The target is an SHSP domain-containing protein from Agaricomycetes.

Target sequence: MCLRTSPSEYKFIAHLREGLSPEMVTVYAKRRCRLAIVVDAWHLEQDSHHEWEIAFTPQDVDMASIRAHLESDGQLNVTVQRRREADPENISPPMFL

Starting antibody Fv, with heavy (HC) and light (LC) chains each numbered sequentially: VH: QVQLQESGPGLVKPSETLSLTCTVSGFSVSRADWHWVRQAPGKGLEWLGVIFKDGNTNYNTPFTSRLTISVDTSKNQFSLKLSSVTAADTAVYYCARLFAYFLPHWGQGTLVTVSS VL: EIVLTQSPDFQSVTPKEKVTITCRASQSVYMSLHWYQQKPDQSPKLLIKHVSQLHSGIPSRFSGSGSGTDFTLTINSLEAEDAATYYCQQYENGRLTFGQGTKLEIK

Predicted structure:
């Protein structure tokens, strides 16, 4: 999974298998500014489950802004909006856990 | 696709045990947590309990002494037994699959009537 | 036990109106709140997961918001087919609860 950073958002990109349906993917906010990304391809026997957890600097992001979009070619895009007035000296890059 | 189907007797006598089975298709029963939910006529949804992937269970507090949820991996099924039933246990019973803290897959429901 | 209390219990509504249903939790569930629609003689159907995320195939007139203890389901421009009972749901510590339900009827 790759991260792309801009002043207004973080974008996480994964290349999944083709033929996954949107209901097999979910994203959600966890306490302590953590993002969970879950893929459960229940029609597959192997490589059917993937999880990512990303930690953000407190107050860098709006956790209610988390969105996921799965493209037909299997590209998963997960976006999180950044807070405009975050102090850059107090912001660490998102951490994959 | 994942499909769930409840089956069992539609009529149970008071004081007896209500026994239902949920048959799972398109998914291995050993790979998820499975829930039972019921709904009395004209009433809301009531969670009964869950069986986890590891075989442990949690039951809703009013049912802890009467409820058993179990899995049969050879038949790809999970089951509910509710002992000592009364008319208050008359309801539509649903089985459901948990995914990421919500229930995206439900059975069609089966009505069980407790009648003396 | 976390108790979910919905408001209102019942509402009679006119098509094209905006409808708001609330769900209040007795303690914080953070962002872990989900909404279901149930039509007569049907199983519940997932509408919204994790507060604000539409489930696959759900029309964009449905939206969700809130956090912590106070949550809202909104239907913008109600359709006749939206006549149903709506439930909120949480799942903390392996224990699941539903709100008591909100029934919408079309005038």
């Amino acid at each position: 999974m790759c991260l792309r950073t801009s002043p207004s958002e973080y974008k996480f990109i994964a290349h999944l298998r083709e033929g996954l349906s949107p209901e097999m993917v979910t994203v959600y906010a966890k306490r302590r500014c953590r993002l969970a990304i879950v893929v459960d391809a229940w029609h597959l026997e192997q490589d059917s489950h993937h999880e990512w957890e990303i930690a953000f600097t407190p107050q860098d992001v709006d956790m209610a802004s988390i969105r996921a979009h799965l493209e037909s070619d299997g590209q998963l895009n997960v976006t999180v909006q950044r807070r405009r007035e975050a102090d850059p000296e107090n912001i660490s890059p998102p951490m994959f856990l | 696709q994942v499909q769930l189907q409840e089956s069992g007797p539609g009529l149970v006598k008071p004081s007896e045990t209500l026994s239902l089975t949920c048959t799972v298709s398109g998914f291995s029963v050993s790979r998820a947590d499975w829930h039972w939910v019921r709904q009395a006529p004209g009433k809301g949804l009531e969670w009964l309990g869950v069986i986890f992937k590891d075989g442990n269970t949690n039951y809703n507090t009013p049912f802890t002494s009467r409820l058993t949820i179990s899995v049969d991996t050879s038949k790809n099924q999970f089951s509910l037994k509710l002992s000592s039933v009364t008319a208050a246990d008359t309801a539509v019973y649903y089985c459901a699959r948990l995914f990421a803290y919500f229930l995206p897959h439900w059975g069609q429901g089966t009505l069980v009537t407790v009648s003396s | 036990e976390i108790v979910l209390t919905q408001s209102p219990d019942f509402q009679s509504v006119t098509p094209k109106e905006k409808v708001t249903i609330t769900c209040r939790a007795s303690q914080s569930v953070y962002m872990s709140l989900h909404w279901y629609q149930q039509k007569p003689d049907q199983s519940p159907k997932l509408l919204i997961k994790h507060v604000s995320q539409l489930h696959s195939g759900i029309p964009s007139r449905f939206s969700g918001s809130g956090s912590g203890t106070d949550f809202t389901l909104t239907i913008n421009s109600l359709e006749a087919e939206d006549a149903a009972t709506y439930y909120c749901q949480q799942y903390e510590n392996g224990r699941l609860t539903f709100g008591q339900g909100t029934k919408l009827e079309i005038k």

All structures and binding effects described here come from model predictions, and none is an experimental result.

The first candidate, LC S52D, is predicted to be neutral. In CDR-L2, the serine only grazes target A64 and R67, and the aspartate makes no lasting contact, so its charge finds no partner in the nearby arginine. LC M31 also loses its packing against target A29 and A64, at no evident cost. The starting design remains the parent, the best design so far, on which the next edits are made.

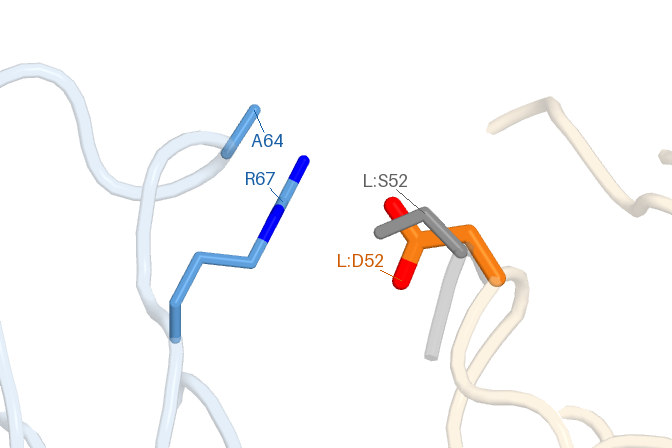
LC S52D beside target A64 and R67, with the old side chain in gray, the new one in orange and target residues in blue. Dashes in these pictures mark polar contacts in a single prediction; the discussion ignores those that don't recur across predictions.

Combining HC F102Q with LC S28Y is predicted to impair binding. HC F102 in CDR-H3 rests against target T26, and the backbone of LC S28 in CDR-L1 hydrogen-bonds to target R31. Neither replacement keeps its contact, and LC M31 leaves target A64. A new hydrogen bond from LC K49 to the backbone of target V25 apparently cannot compensate. Either edit could be responsible, and both are dropped.

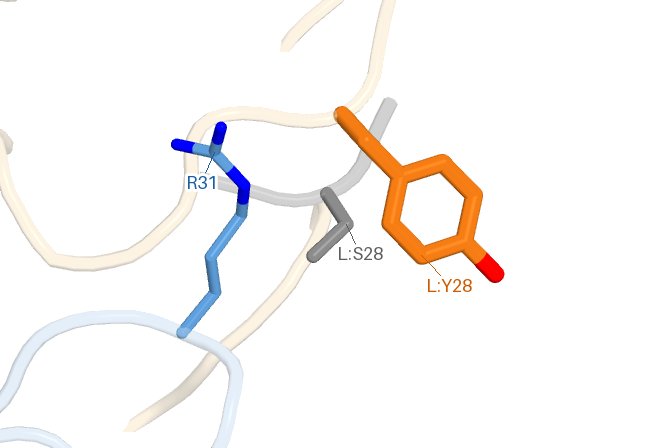
LC S28Y with target R31.

LC M31Y, in CDR-L1, is expected to enhance affinity. Methionine lies against target A29 and A64, while tyrosine keeps both and also reaches M63. The broad ring probably covers this small hydrophobic patch more fully than the flexible methionine does. This candidate becomes the parent.

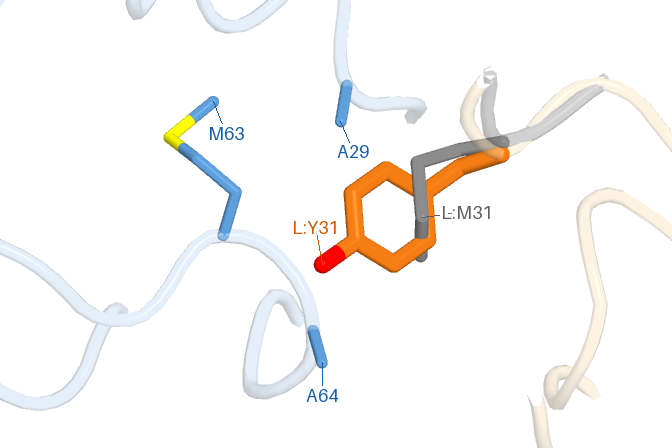
LC M31Y with target A29, M63 and A64.

The candidate carrying HC A32S and HC Y101E ranks level with the parent. HC position 32, in CDR-H1, has no stable target contact with either residue. In CDR-H3, glutamate lies against target Y28 as tyrosine did, suggesting that this contact does not require a ring. Elsewhere, HC A100 gains packing with target T26 and LC S56 hydrogen-bonds to target E23, while LC Y31 loses target M63. Neither edit is kept.

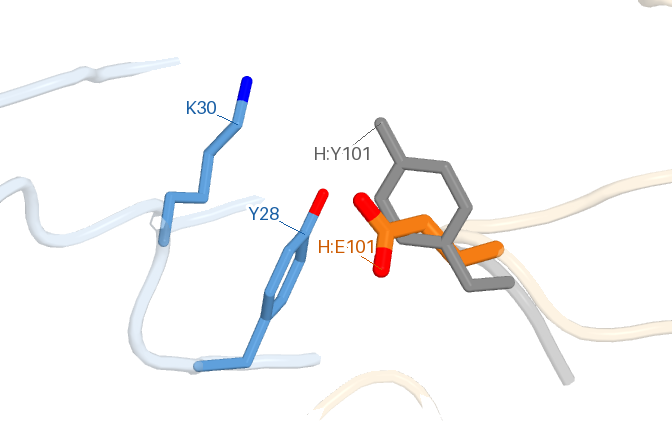
HC Y101E with target Y28 and K30.

On its own, LC S28Y is predicted to be strongly deleterious. The parent has the backbone hydrogen bond to target R31, but the candidate cannot be placed reliably on the target, so its contacts are unknown. Both candidates with this tyrosine fare poorly, which suggests that a bulky side chain can disturb a loop even where the backbone makes the contact. Serine stays.

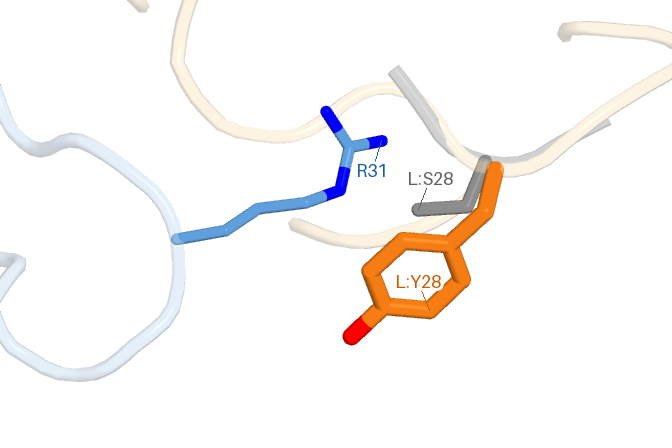
LC S28Y near target R31, with the candidate laid onto the parent's pose.

Together, HC R31K and LC Q53F are expected to reduce affinity sharply. In this parent, HC R31 of CDR-H1 forms a salt bridge with target D40 and hydrogen-bonds to target S48 and the L44 backbone. Lysine retains the charge but holds none of these, perhaps because it lacks arginine's broad array of donors. In CDR-L2, phenylalanine keeps the packing against target V27 and adds I66, but cannot replace glutamine's hydrogen bond to the V27 backbone. The two effects cannot be separated, and the parent stands.

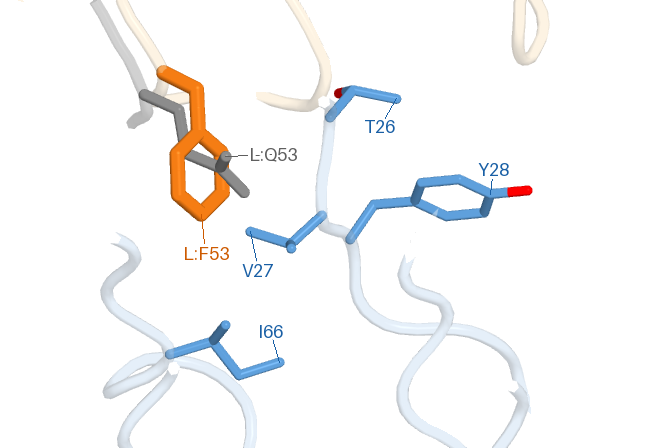
LC Q53F with target T26, V27, Y28 and I66.

With HC Y101K and LC H55Q, the next candidate ranks far lower. Lysine still contacts target Y28, whereas glutamine in CDR-L2 only brushes target E23, against which histidine packed. LC S56 loses target E23 too, and LC Y30 loses its hydrogen bond to the target K30 backbone. Since glutamate was tolerated at HC 101, the positive charge may be unwelcome, though the loosened contact with target E23 could also contribute. Both edits are discarded.

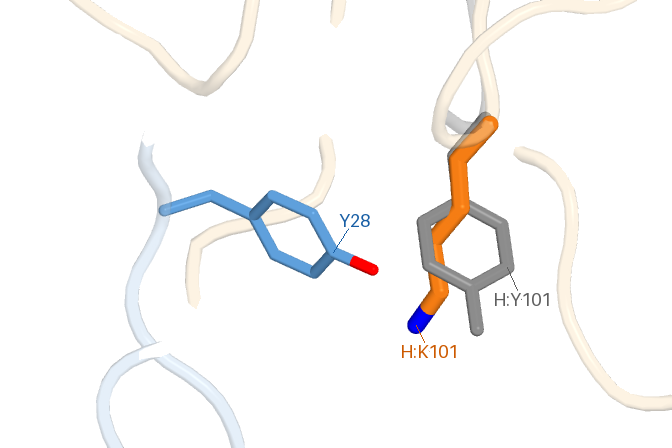
HC Y101K with target Y28.

Pairing LC Y30F with LC H55Q is predicted to be deleterious. Phenylalanine preserves the CDR-L1 packing across target A29, K30 and R31, but lacks the hydroxyl for bonding to the K30 backbone. Contact with target E23 again fades at LC 55 and 56, and LC Y31 loses target M63. LC H55Q is common to two lower-ranked candidates, which makes it suspect without isolating its effect. The parent is unchanged.

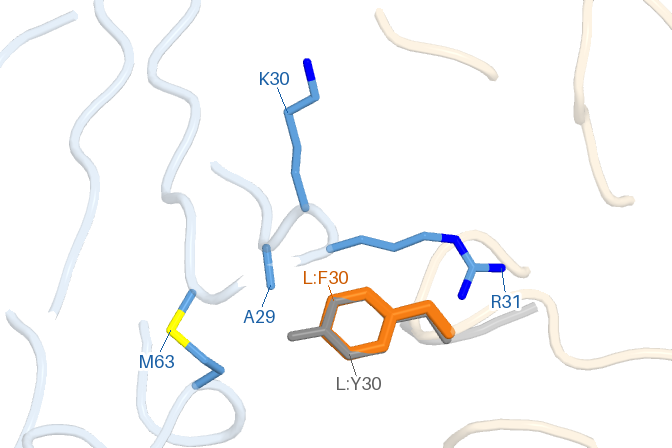
LC Y30F with target A29, K30, R31 and M63.

Two CDR-L2 edits, LC H50L and LC S52Y, are predicted to impair binding severely. In the parent, histidine sits against target Y28 and serine lies just within reach of target A64 and R67. No trustworthy complex emerges for the candidate, so losing the histidine ring and crowding by tyrosine are only possible explanations. Neither edit goes forward.

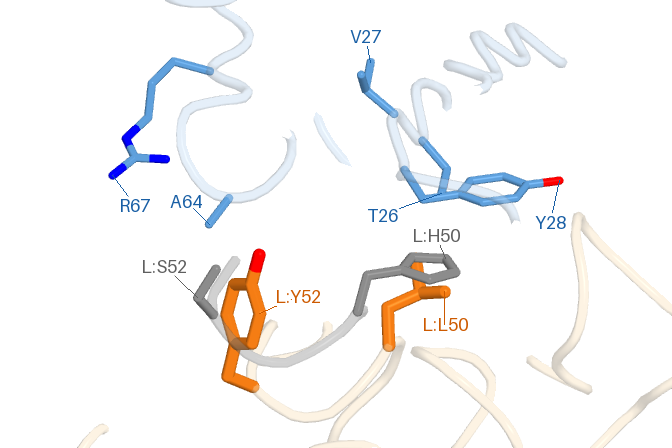
LC H50L and LC S52Y with target T26, V27, Y28, A64 and R67.

HC F99R, in CDR-H3, ranks lower than the parent. Phenylalanine spreads over target M24, T26, V38 and D40. Arginine hydrogen-bonds to target T26 and the E23 and M24 backbones, packs against M24 and W42, and forms a salt bridge with D40. However, it gives up target V38, and HC R31 loses its own bridge to target D40. The new polar contacts probably do not repay the cost of burying a charge and removing the ring, and phenylalanine stays.

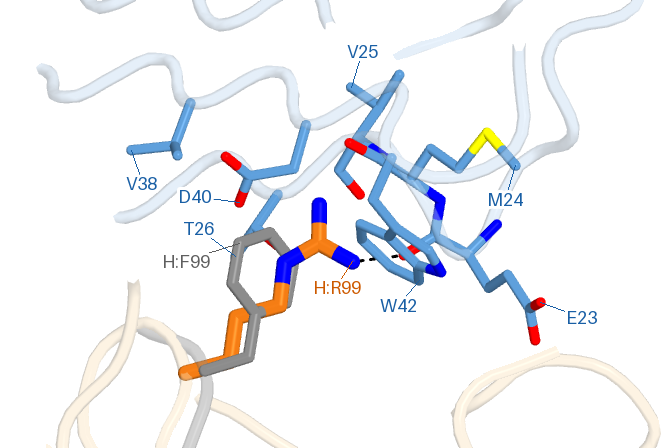
HC F99R with target E23, M24, T26, V38, D40 and W42.

The combination of LC S52N and LC L96M is predicted to improve binding. Where serine scarcely reached the target, asparagine hydrogen-bonds to the target A64 backbone and to R67. Its amide can both donate and accept, which may explain the difference from aspartate, an acceptor only. LC Y30 loses its bond to target K30, and LC S56 its packing with target E23. LC 96, in CDR-L3, has no persistent target contact before or after, so asparagine is the likelier contributor, though that is unproven. Both edits enter the parent.

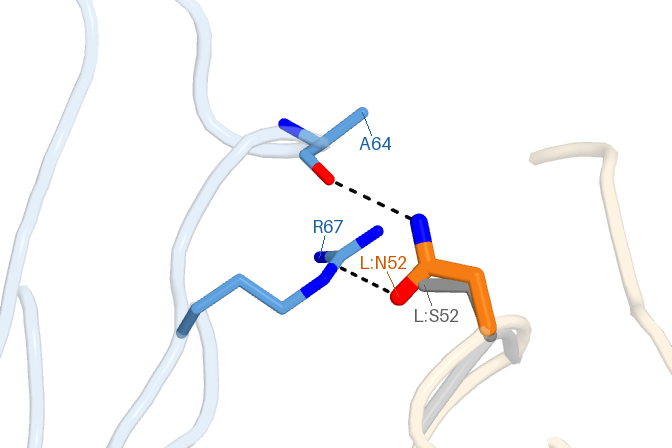
LC S52N with target A64 and R67.

LC Y30N is expected to reduce affinity greatly. Tyrosine spans target A29, K30 and R31, but the smaller asparagine reaches only R31. LC S28 also loses its bond to target R31, LC Y31 leaves target A64, and LC Q53 shifts its hydrogen bond from the backbone of target V27 to that of I66. The ring seems to steady its neighbours as well as supply packing, and it is retained.

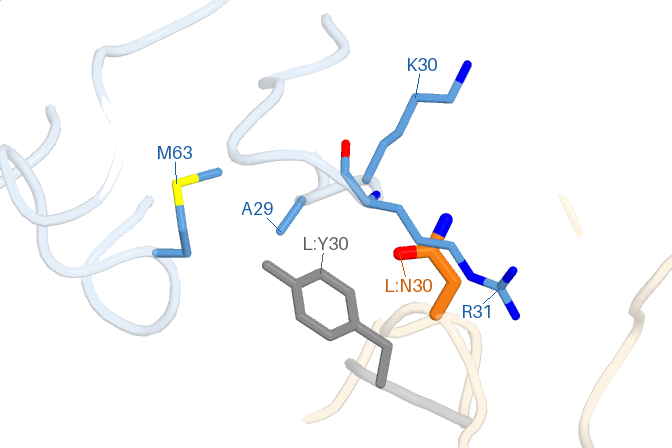
LC Y30N with target A29, K30, R31 and M63.

Back in CDR-H3, HC F99H ranks far lower. Histidine keeps target V38 and D40 and hydrogen-bonds to T26, but loses M24; elsewhere, LC Q53 gains packing with target V27. Taken with the arginine result, this suggests that the site prefers a nonpolar ring to added hydrogen bonds. The edit is rejected.

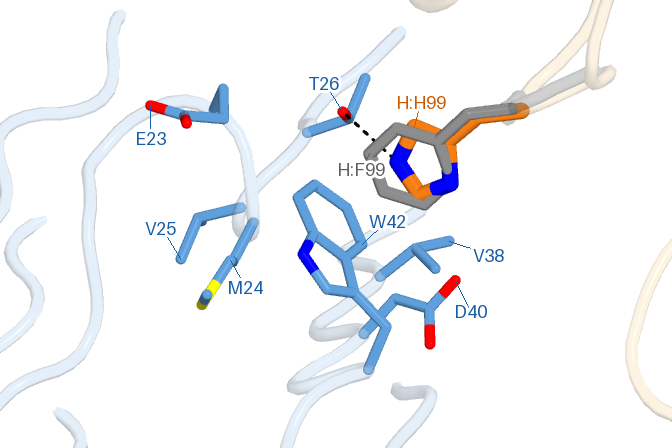
HC F99H with target M24, T26, V38 and D40 and their neighbours.

LC S56F, in CDR-L2, is expected to leave affinity essentially unchanged. Phenylalanine settles against target P22, which serine only skimmed, and LC Y30 regains its bond to the target K30 backbone. These contacts do not explain the absence of a gain, and the parent keeps serine.

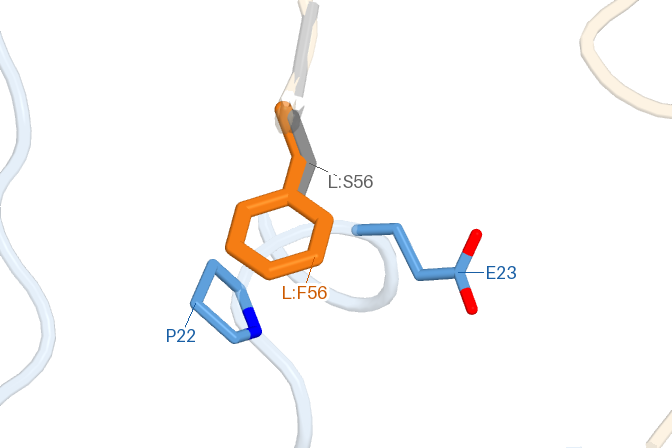
LC S56F with target P22 and E23.

In CDR-L1, LC Y31L is predicted to be neutral. Leucine covers target A29, M63 and A64 just as tyrosine does, so hydrophobic coverage appears to matter more here than aromaticity or a hydroxyl. Tyrosine remains in the parent.

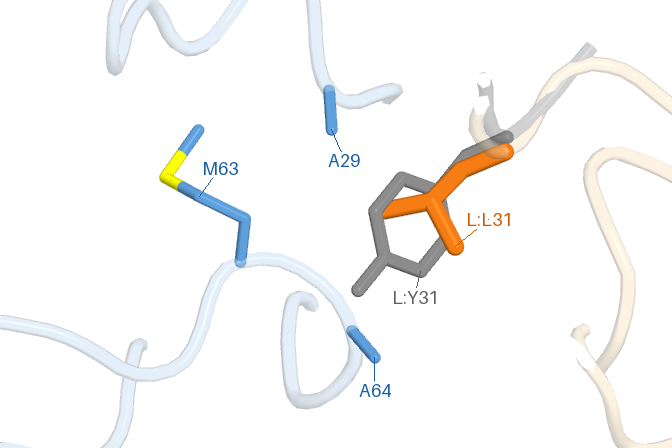
LC Y31L with target A29, M63 and A64.

HC W34P, in CDR-H1, is predicted to be beneficial. Neither residue holds a contact with the target, but HC R31 gains packing against target E45, and HC F99 against target V25. Exchanging a bulky tryptophan for a proline that constrains the backbone may reposition the nearby loops, although the contacts do not establish a mechanism. The edit is kept.

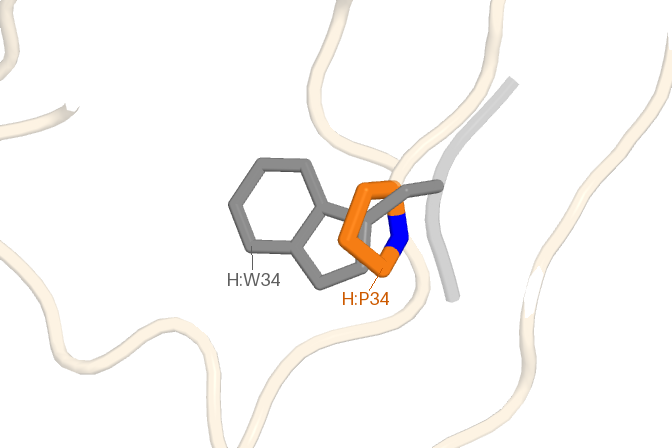
HC W34P, with no target residue close enough to be drawn.

The best design overall carries HC W34P, LC M31Y, LC S52N and LC L96M, and it ranks far higher than the start, with a confidently predicted interface.

Final sequence: VH: QVQLQESGPGLVKPSETLSLTCTVSGFSVSRADPHWVRQAPGKGLEWLGVIFKDGNTNYNTPFTSRLTISVDTSKNQFSLKLSSVTAADTAVYYCARLFAYFLPHWGQGTLVTVSS VL: EIVLTQSPDFQSVTPKEKVTITCRASQSVYYSLHWYQQKPDQSPKLLIKHVNQLHSGIPSRFSGSGSGTDFTLTINSLEAEDAATYYCQQYENGRMTFGQGTKLEIK

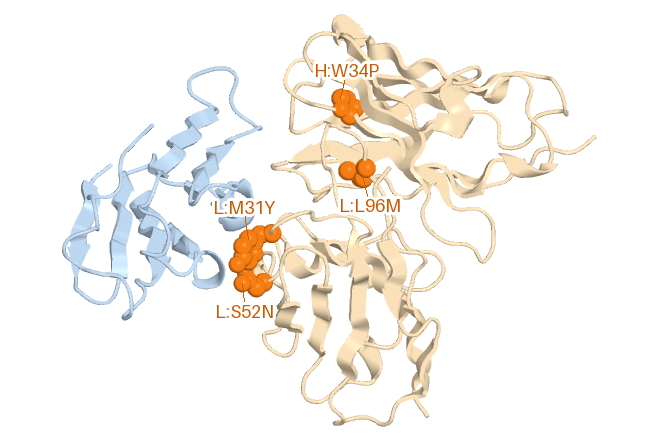
The final complex, with the target in pale blue, the binder in pale orange and side chains that differ from the start as orange spheres.

For this target, the predictions favor nonpolar coverage of two patches. One takes phenylalanine at HC 99, over target M24, V25, T26 and V38. The other, around target A29, takes an aromatic ring at LC 30, with tyrosine the best supported, and tyrosine or leucine at LC 31 to reach target M63 and A64.

Around these patches, the favored design places hydrogen-bonding groups: the LC S28 backbone at target R31, LC N52 at target A64 and R67, LC Q53 at the target V27 backbone, and HC R31 at the target L44 backbone. It keeps the rings of HC F102, LC H50 and LC H55, although most of these surrounding positions were changed only in pairs. Proline at HC 34 appears to help indirectly. The salt bridges from HC R97 to target D40 and LC E92 to target R31 persist untested, as does the packing of HC V2, F27 and H105 around target W42.

The predictions disfavor arginine or histidine at HC 99, a small polar residue at LC 30 and a bulky ring at LC 28, and they suggest that an added contact is worth little if it displaces good packing.